# Side-chain edits in a minibinder against a CinA family protein

The target was a CinA family protein from Pseudomonadota, or possibly one domain of it: MDHLYSLAKQLGDVLADAQLTITTAESCTGGGIAYCLTDVAGSSQWFHQAFVTYSNDAKQRLVKVPDMALEQYGAVSEPVVTAMAEGAREHANADVAIAVSGVAGPSGGSEEKPVGTVWFAWAWREDETETEVCHFDGHRRQVREQTIAHALGHVLNRLQ

The starting design was a minibinder of 64 residues: MDVDEALRESGIDEYNVLFILFKYHGEAATVYVEYRDKDGRLWEARFDFDEDGNLVRREIRQLR

Computed backbone of the complex, before any changes:
């Protein structure tokens, strides 16, 4: 938790200095990214909105794809997480959006998407959406914490 | 701020929630919850939480 706070604090300082805003669309982390960001005092100046999605219906609303497309790619996939990030960024009118979709466990994994599989997307106002898939080790909490650290760290690295 | 309690007190089944949008205003927040009822109707619940985390306003409306 201390290292997640340190990442959030550093990111918040950089965002504030650059007069940029960030938003989030979370699934497997349950709002944990937003929790870390809001733990930084004054964060409402650069973090105005957070989206937490709970189901495939929620992702359809943000990704605006037919049910058949979601069934074809699954919620834990590059096309879905890309749409989540771009949808959140547009809705919040933010400079950057983080989206995460994955399998935190202990159940829900498959051979193709085992527990610990997390897709990331970072949508930027004036640049292409970046994506990445990671395969984290550990239990549910460890997968969630690694996801949060990676999501925040990427934005911080990009903006420094 | 206890969004789960607000959902329960409003009769909203958390498994029917599509997404939650948090809008932050200092330490206060406005929370929008979109959900479907058992008939597939789309609803929005708006919860206003003050700076102490107390629910101070609730509005529920049908979207479709």
């Amino acid at each position: 938790m201390d290292h997640l706070y340190s990442l959030a604090k550093q990111l918040g300082d950089v965002l504030a200095d650059a007069q940029l805003t960030i938003t989030t669309a979370e699934s497997c982390t349950g709002g944990g990214i937003a929790y870390c960001l809001t733990d930084v005092a004054g964060s409402s100046q650069w973090f105005h909105q957070a989206f937490v999605t709970y189901s495939n219906d929620a992702k359809q609303r943000l990704v605006k794809v037919p049910d058949m497309a979601l069934e074809q790619y699954g919620a834990v996939s590059e096309p879905v997480v890309t749409a989540m990030a771009e949808g959140a960024r547009e809705h919040a009118n933010a400079d950057v959006a983080i989206a995460v979709s994955g399998v935190a466990g202990p159940s829900g994994g498959s051979e193709e998407k085992p527990v610990g599989t997390v897709w990331f997307a970072w949508a930027w106002r004036e640049d292409e959406t970046e994506t990445e898939v990671c395969h984290f080790d550990g239990h549910r909490r460890q997968v969630r914490e690694q996801t949060i650290a990676h999501a925040l760290g990427h934005v911080l690295n990009r903006l420094q | 701020m206890d969004v789960d309690e607000a959902l329960r007190e409003s009769g909203i089944d958390e498994y029917n929630v599509l997404f939650i949008l948090f809008k932050y205003h200092g330490e206060a927040a406005t929370v929008y919850v979109e959900y479907r009822d058992k008939d597939g109707r789309l609803w929005e619940a708006r919860f206003d939480f003050d700076e102490d985390g107390n629910l101070v306003r609730r509005e529920i409306r049908q979207l479709r």

The site centred on a target strand running from Q49 to T53. At one end lay target residues T38, S44, F47 and H48, and at the other a loop bearing Y54 and S55 led into a helix carrying D57, A58, R61 and L62. The binder's first strand paired with this stretch, its L18, I20, F22 and Y24 forming backbone hydrogen bonds with target Y54, V52, A50 and H48, respectively.

All structures and binding outcomes described here were computed rather than measured. Each design was compared with the baseline, meaning the best design up to that point.

## F22->W and E34->W

Predicted affinity fell sharply for the design combining F22->W and E34->W. In the baseline, binder F22 lay against target A50, while E34, on the binder's second strand, formed a salt bridge with target R61. With both tryptophans present, the binder could not be placed reliably on the target. Added bulk or lost charge may have been responsible, but this design could not separate the two edits, and neither was kept.

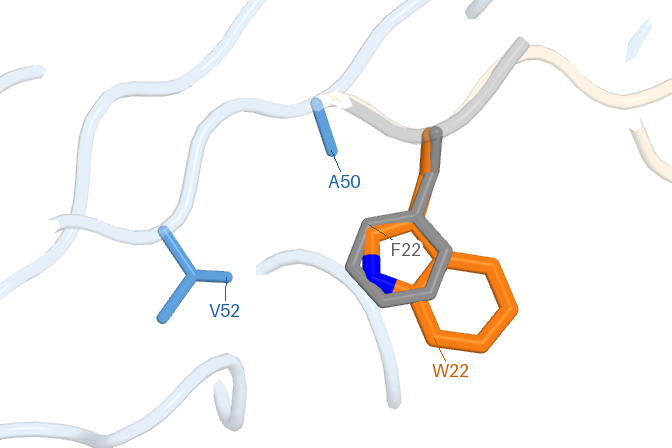
F22->W near target A50 and V52, with the variant laid onto the earlier pose, the old side chain in gray, the new in orange and target residues in blue. Here and below, any dashes link polar atoms that lie close in one sampled model; a bond that most other predictions lack is treated as absent in the text.

## L18->E

The L18->E design was predicted to associate with the target more readily than the baseline. Leucine at this first-strand position had offered only a backbone hydrogen bond to target Y54. Glutamate preserved that bond, rested against target S55 and formed a salt bridge with target R61. The new charge pair presumably outweighed two possible repulsions, one between binder E18 and target D57 and one between binder R36 and target R61. The edit was carried forward.

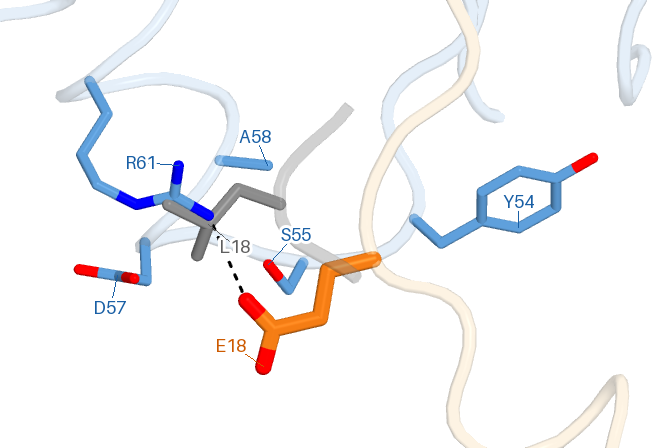
L18->E beside target Y54, S55, D57, A58 and R61.

## F19->S

Against this target, F19->S made for a much better predicted binder. The phenylalanine had reached from the first strand to target F51, T53, A58 and L62, whereas serine met only L62. Elsewhere, binder Y24 gained a contact with target Q49, and binder L42 with target R61. The ring may have been too large for the space between the target's strand and helix, so that a small residue let the rest of the binder settle. S19 joined E18 in the baseline.

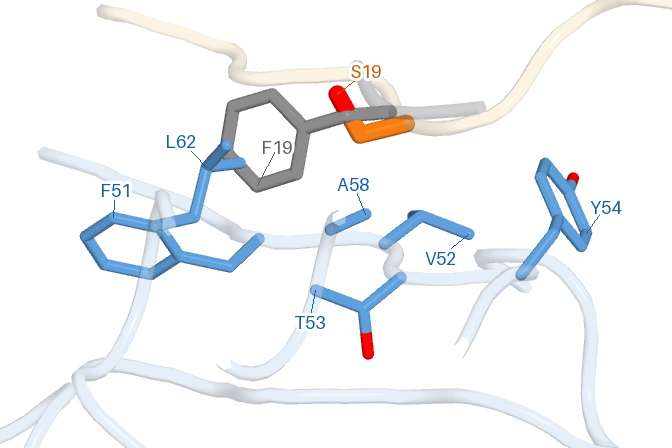
F19->S among target F51, T53, A58 and L62 and their neighbours.

## Y24->A

The Y24->A form was modelled as gripping the target far less tightly. From the end of the binder's first strand, tyrosine had lain against target T38, F47, H48 and Q49. Alanine kept the backbone bond to target H48 but packed only against that residue and S44.

Binder I20 gained contact with target V52, and binder F22 with target T38 and F47. However, the salt bridges from binder E18 to target R61 and from binder R36 to target D57 disappeared, as did the contact of binder S19 with target L62. These distant losses suggested that the ring helped to position the whole strand, and Y24 was retained.

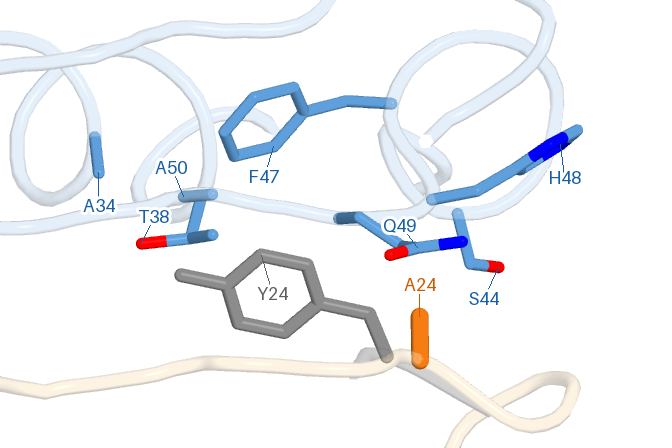
Y24->A with target T38, S44, F47, H48 and Q49 among the surrounding residues.

## F22->Y

F22->Y appeared neutral for predicted binding. Both aromatic residues lay against target A50 and formed the same backbone hydrogen bond with it. The added hydroxyl found no new partner and was apparently tolerated without benefit. The baseline kept F22.

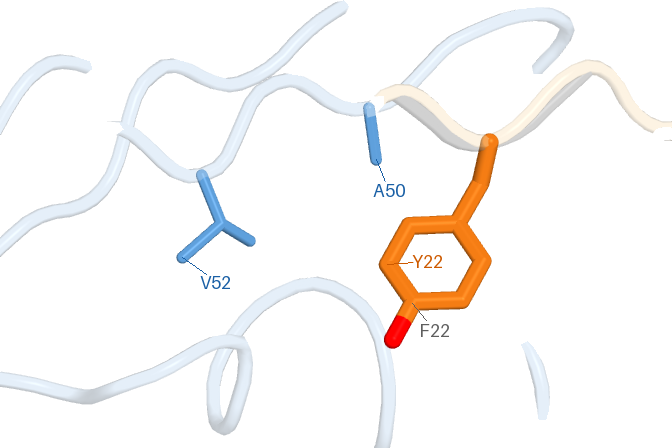
F22->Y next to target A50 and V52.

## N16->R and R64->Q

Predicted affinity rose when N16->R and R64->Q were made together. Binder position 16, in a loop, had no stable contact with the target before or after. R64, on the binder's fourth strand, had grazed target R61, whereas glutamine made no lasting contact. Removing a positive charge near that arginine might have eased repulsion, but the contacts did not clearly explain the gain, and neither edit could be credited alone. Both entered the baseline.

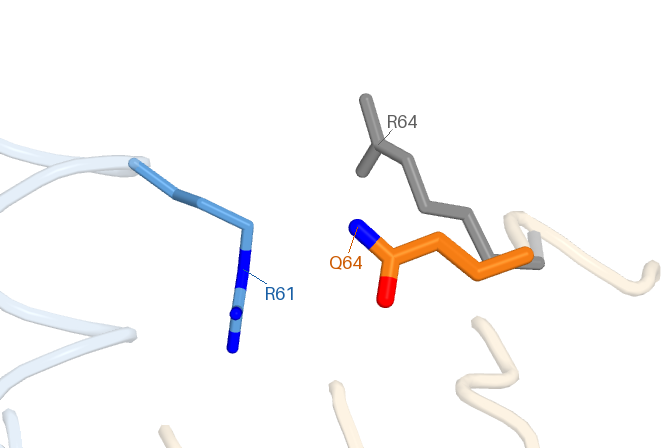
R64->Q near target R61.

## S19->Q

With S19->Q, the binder was expected to associate far less readily than the baseline. Serine had touched only target L62, while glutamine also reached target T53 and A58, and binder E18 lost a hydrogen bond to target S55. Glutamine thus occupied much of the space that phenylalanine had filled. Since a polar and an aromatic residue both fared much worse than serine, small size probably mattered more here than polarity. S19 stayed.

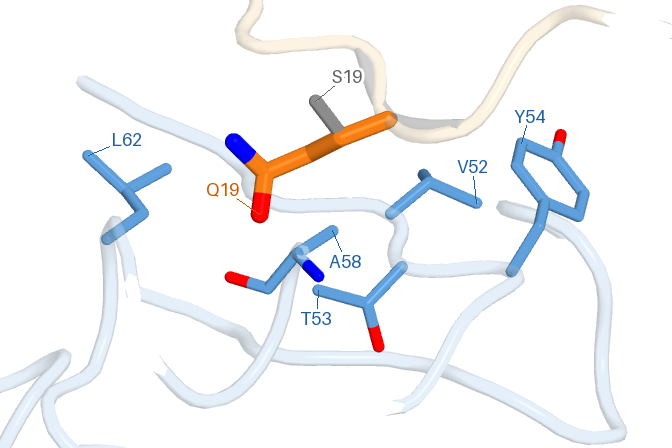
S19->Q among target V52, T53, Y54, A58 and L62.

## Y15->R

Y15->R gave an essentially unchanged binder in the predictions. Neither residue at this binder loop position engaged the target consistently, which probably explained why exchanging an aromatic ring for a positive charge mattered so little. The edit was not carried forward.

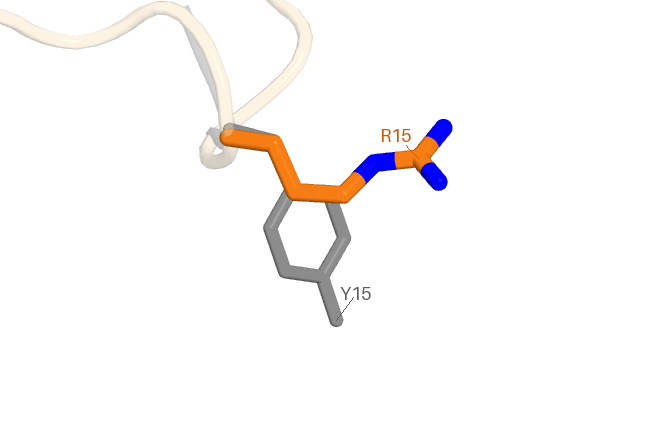
Y15->R, with no target residue close enough to be drawn.

## Y24->L

The Y24->L form had a much weaker computed hold on the target. Leucine preserved the backbone bond to target H48 and the packing against F47 and H48, but lacked tyrosine's contacts with target T38 and Q49. Taken with the alanine result, this suggested that the site called for the reach and broad face of a ring, which a shorter hydrophobic side chain could not supply. The baseline kept Y24.

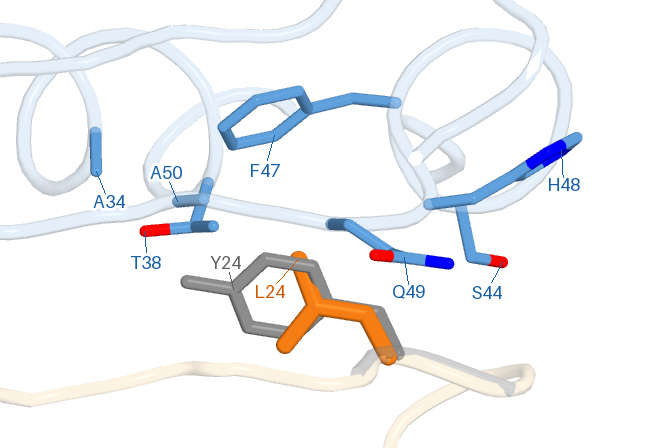
Y24->L with target T38, F47, H48, Q49 and nearby residues.

## E34->Y

E34->Y appeared to hurt predicted binding severely. The salt bridge from the binder's second strand to target R61 gave way to glancing contacts with target R61 and L62. Binder S19 also exchanged its contact with target L62 for one with T53, and binder E18 lost its hydrogen bond to target S55. A neutral ring seemed a poor substitute for a carboxylate opposite the arginine, and E34 was retained.

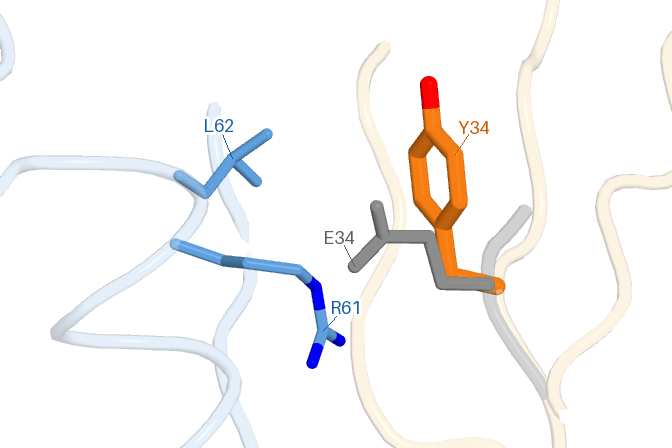
E34->Y beside target R61 and L62.

## E18->S

Predicted affinity went down for the E18->S design. Serine kept the backbone bond to target Y54, bonded to the backbone of target S55 and removed the negative charge near target D57. It also gave up the salt bridge to target R61. As in the comparison with leucine, that bridge appeared to be worth more than the repulsion that came with it. E18 remained in the baseline.

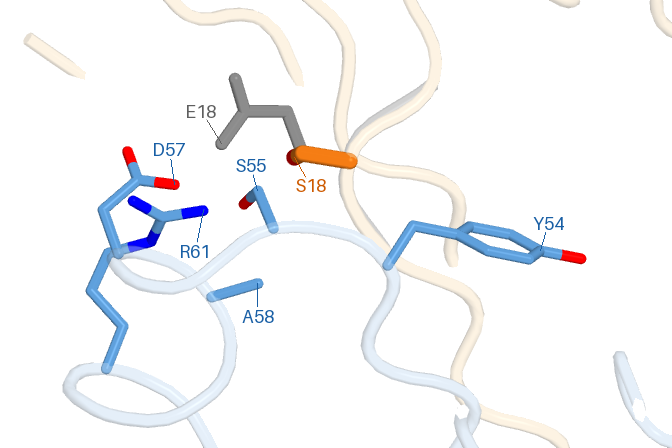
E18->S beside target Y54, S55, D57, A58 and R61.

## I20->K

The I20->K design was predicted to associate much less readily than the baseline. Isoleucine had formed a backbone hydrogen bond with target V52 and rested against target Y54. With lysine, the binder adopted a different pose, in which K20 made its backbone bond and its packing contact with target V133. A branched, hydrophobic residue suits both a strand and an aromatic neighbour, so a flexible, charged one may have undermined the original pairing. The edit was discarded.

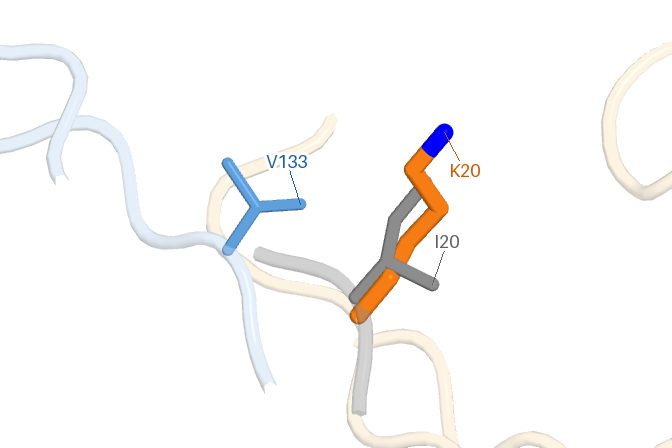
I20->K near target V133, with the old binder laid onto the new pose.

## R61->E

R61->E, an edit to the binder's own R61, made for neither a better nor a worse predicted binder. This fourth-strand position had no persistent target contact as either arginine or glutamate, so even a charge reversal apparently had little to act on. The baseline was unchanged.

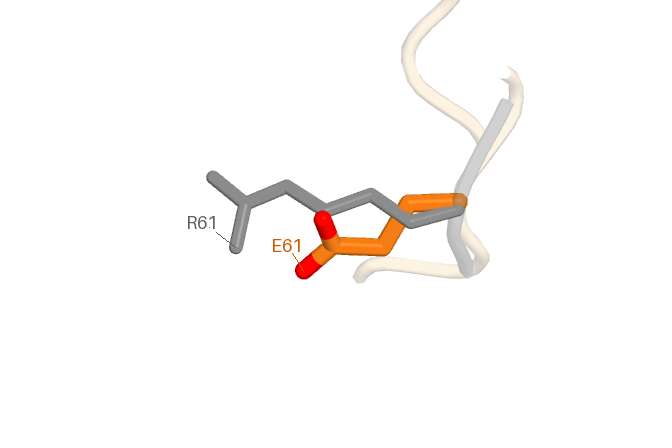
R61->E in the binder, with no target residue near enough to be shown.

## E34->W

The form carrying E34->W alone gripped the target less tightly in the model. Tryptophan lay against target L62 but could not replace the salt bridge to target R61. Binder S19 and I20 lost their packing against target L62 and Y54, respectively, although binder E18 was no longer close to target D57.

Both aromatic replacements therefore pointed to the value of the negative charge, and firmer packing on target L62 may have made tryptophan less costly than tyrosine. The result also hinted that F22->W had contributed to the larger loss in the earlier double edit, though the baselines differed. E34 stayed.

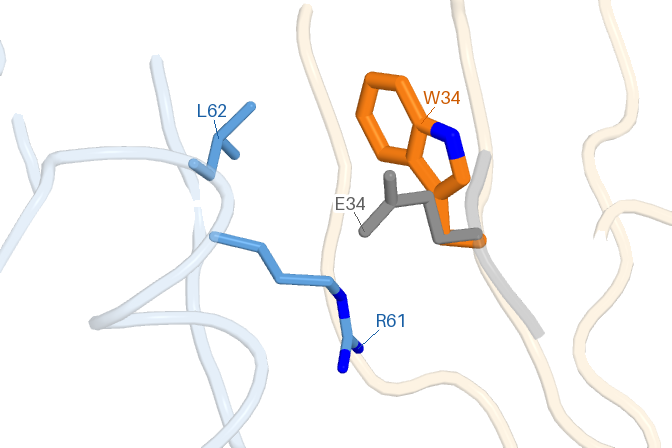
E34->W beside target R61 and L62.

## I20->K and L21->Q

Together, I20->K and L21->Q appeared highly damaging to predicted binding. In the baseline, these central residues of the binder's first strand had rested on target Y54 and F51, respectively. With both made polar, no reliable complex emerged, plausibly because that hydrophobic packing was lost. Since I20->K had already been very costly alone, the part played by L21->Q remained unclear. Neither edit was kept.

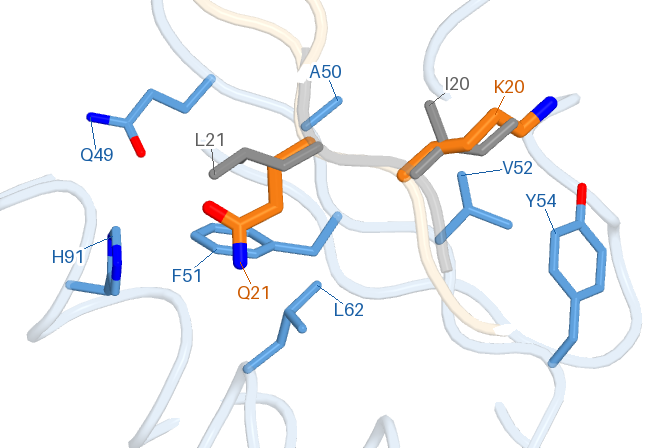
I20->K and L21->Q laid onto the earlier pose, near target residues including F51, V52 and Y54.

## L21->P

Predicted affinity dropped steeply with L21->P. Leucine had packed against target F51, whereas the proline design had no dependable placement on the target. Proline lacks an amide hydrogen and restricts the backbone, so it probably distorted the pairing strand as well as removing the leucine contact. The baseline kept L21.

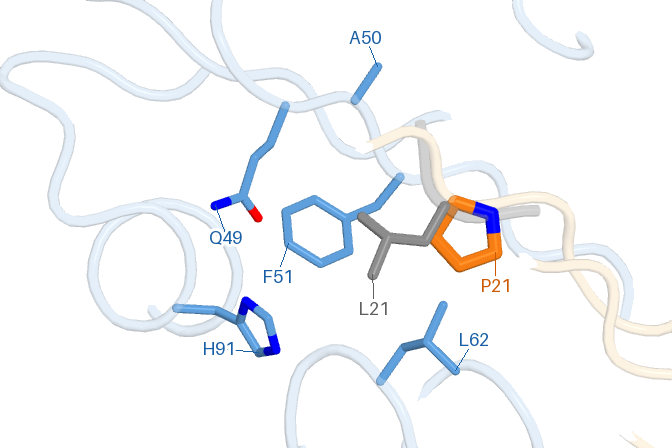
L21->P laid onto the earlier pose, near target Q49, A50, F51, L62 and H91.

## E18->K

The E18->K design was expected to associate far less readily than the baseline. Glutamate had formed hydrogen bonds with target Y54 and S55 and a salt bridge with target R61, but with lysine no trustworthy pose was found. A positive charge here would plausibly repel that arginine, consistent with lysine costing more than neutral serine had. E18 was retained.

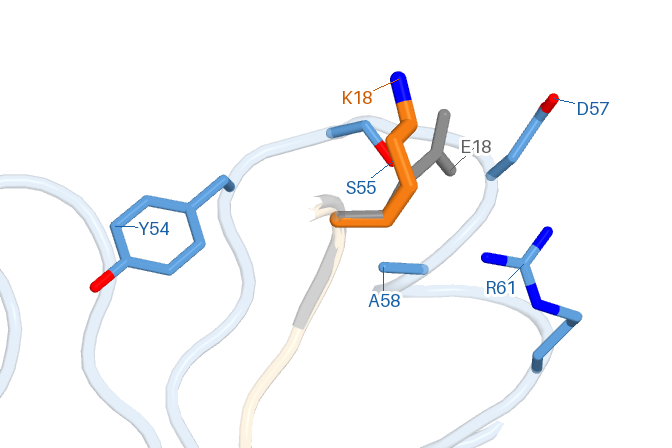
E18->K laid onto the earlier pose, beside target Y54, S55, D57, A58 and R61.

## The design carrying N16->R, L18->E, F19->S and R64->Q

The best design overall had a confidently modelled interface and far better predicted binding than the start: MDVDEALRESGIDEYRVESILFKYHGEAATVYVEYRDKDGRLWEARFDFDEDGNLVRREIRQLQ

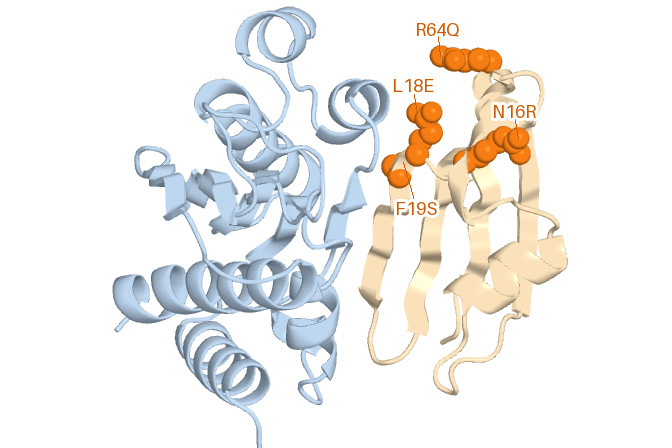
The whole final complex, with the target in pale blue, the binder in pale orange and the side chains that differ from the start as orange spheres.

The predictions favoured a binder strand paired along the target's backbone from H48 to Y54. On that strand, they favoured hydrophobic I20 and L21 against target Y54 and F51, and the large aromatic Y24 against target T38, F47, H48 and Q49. Binder position 22 accepted phenylalanine or tyrosine, while position 19 did best with a small serine, even though larger residues touched more of the target. Glutamates at binder positions 18 and 34, both paired with target R61, were preferred to every alternative tried.

The predictions disfavoured bulk at binder position 19, a shorter side chain at 24, lysine at 20, proline at 21, and loss of the negative charge at 18 or 34. The edits at binder positions 15 and 61, which made no stable contact with the target, left predicted binding about the same.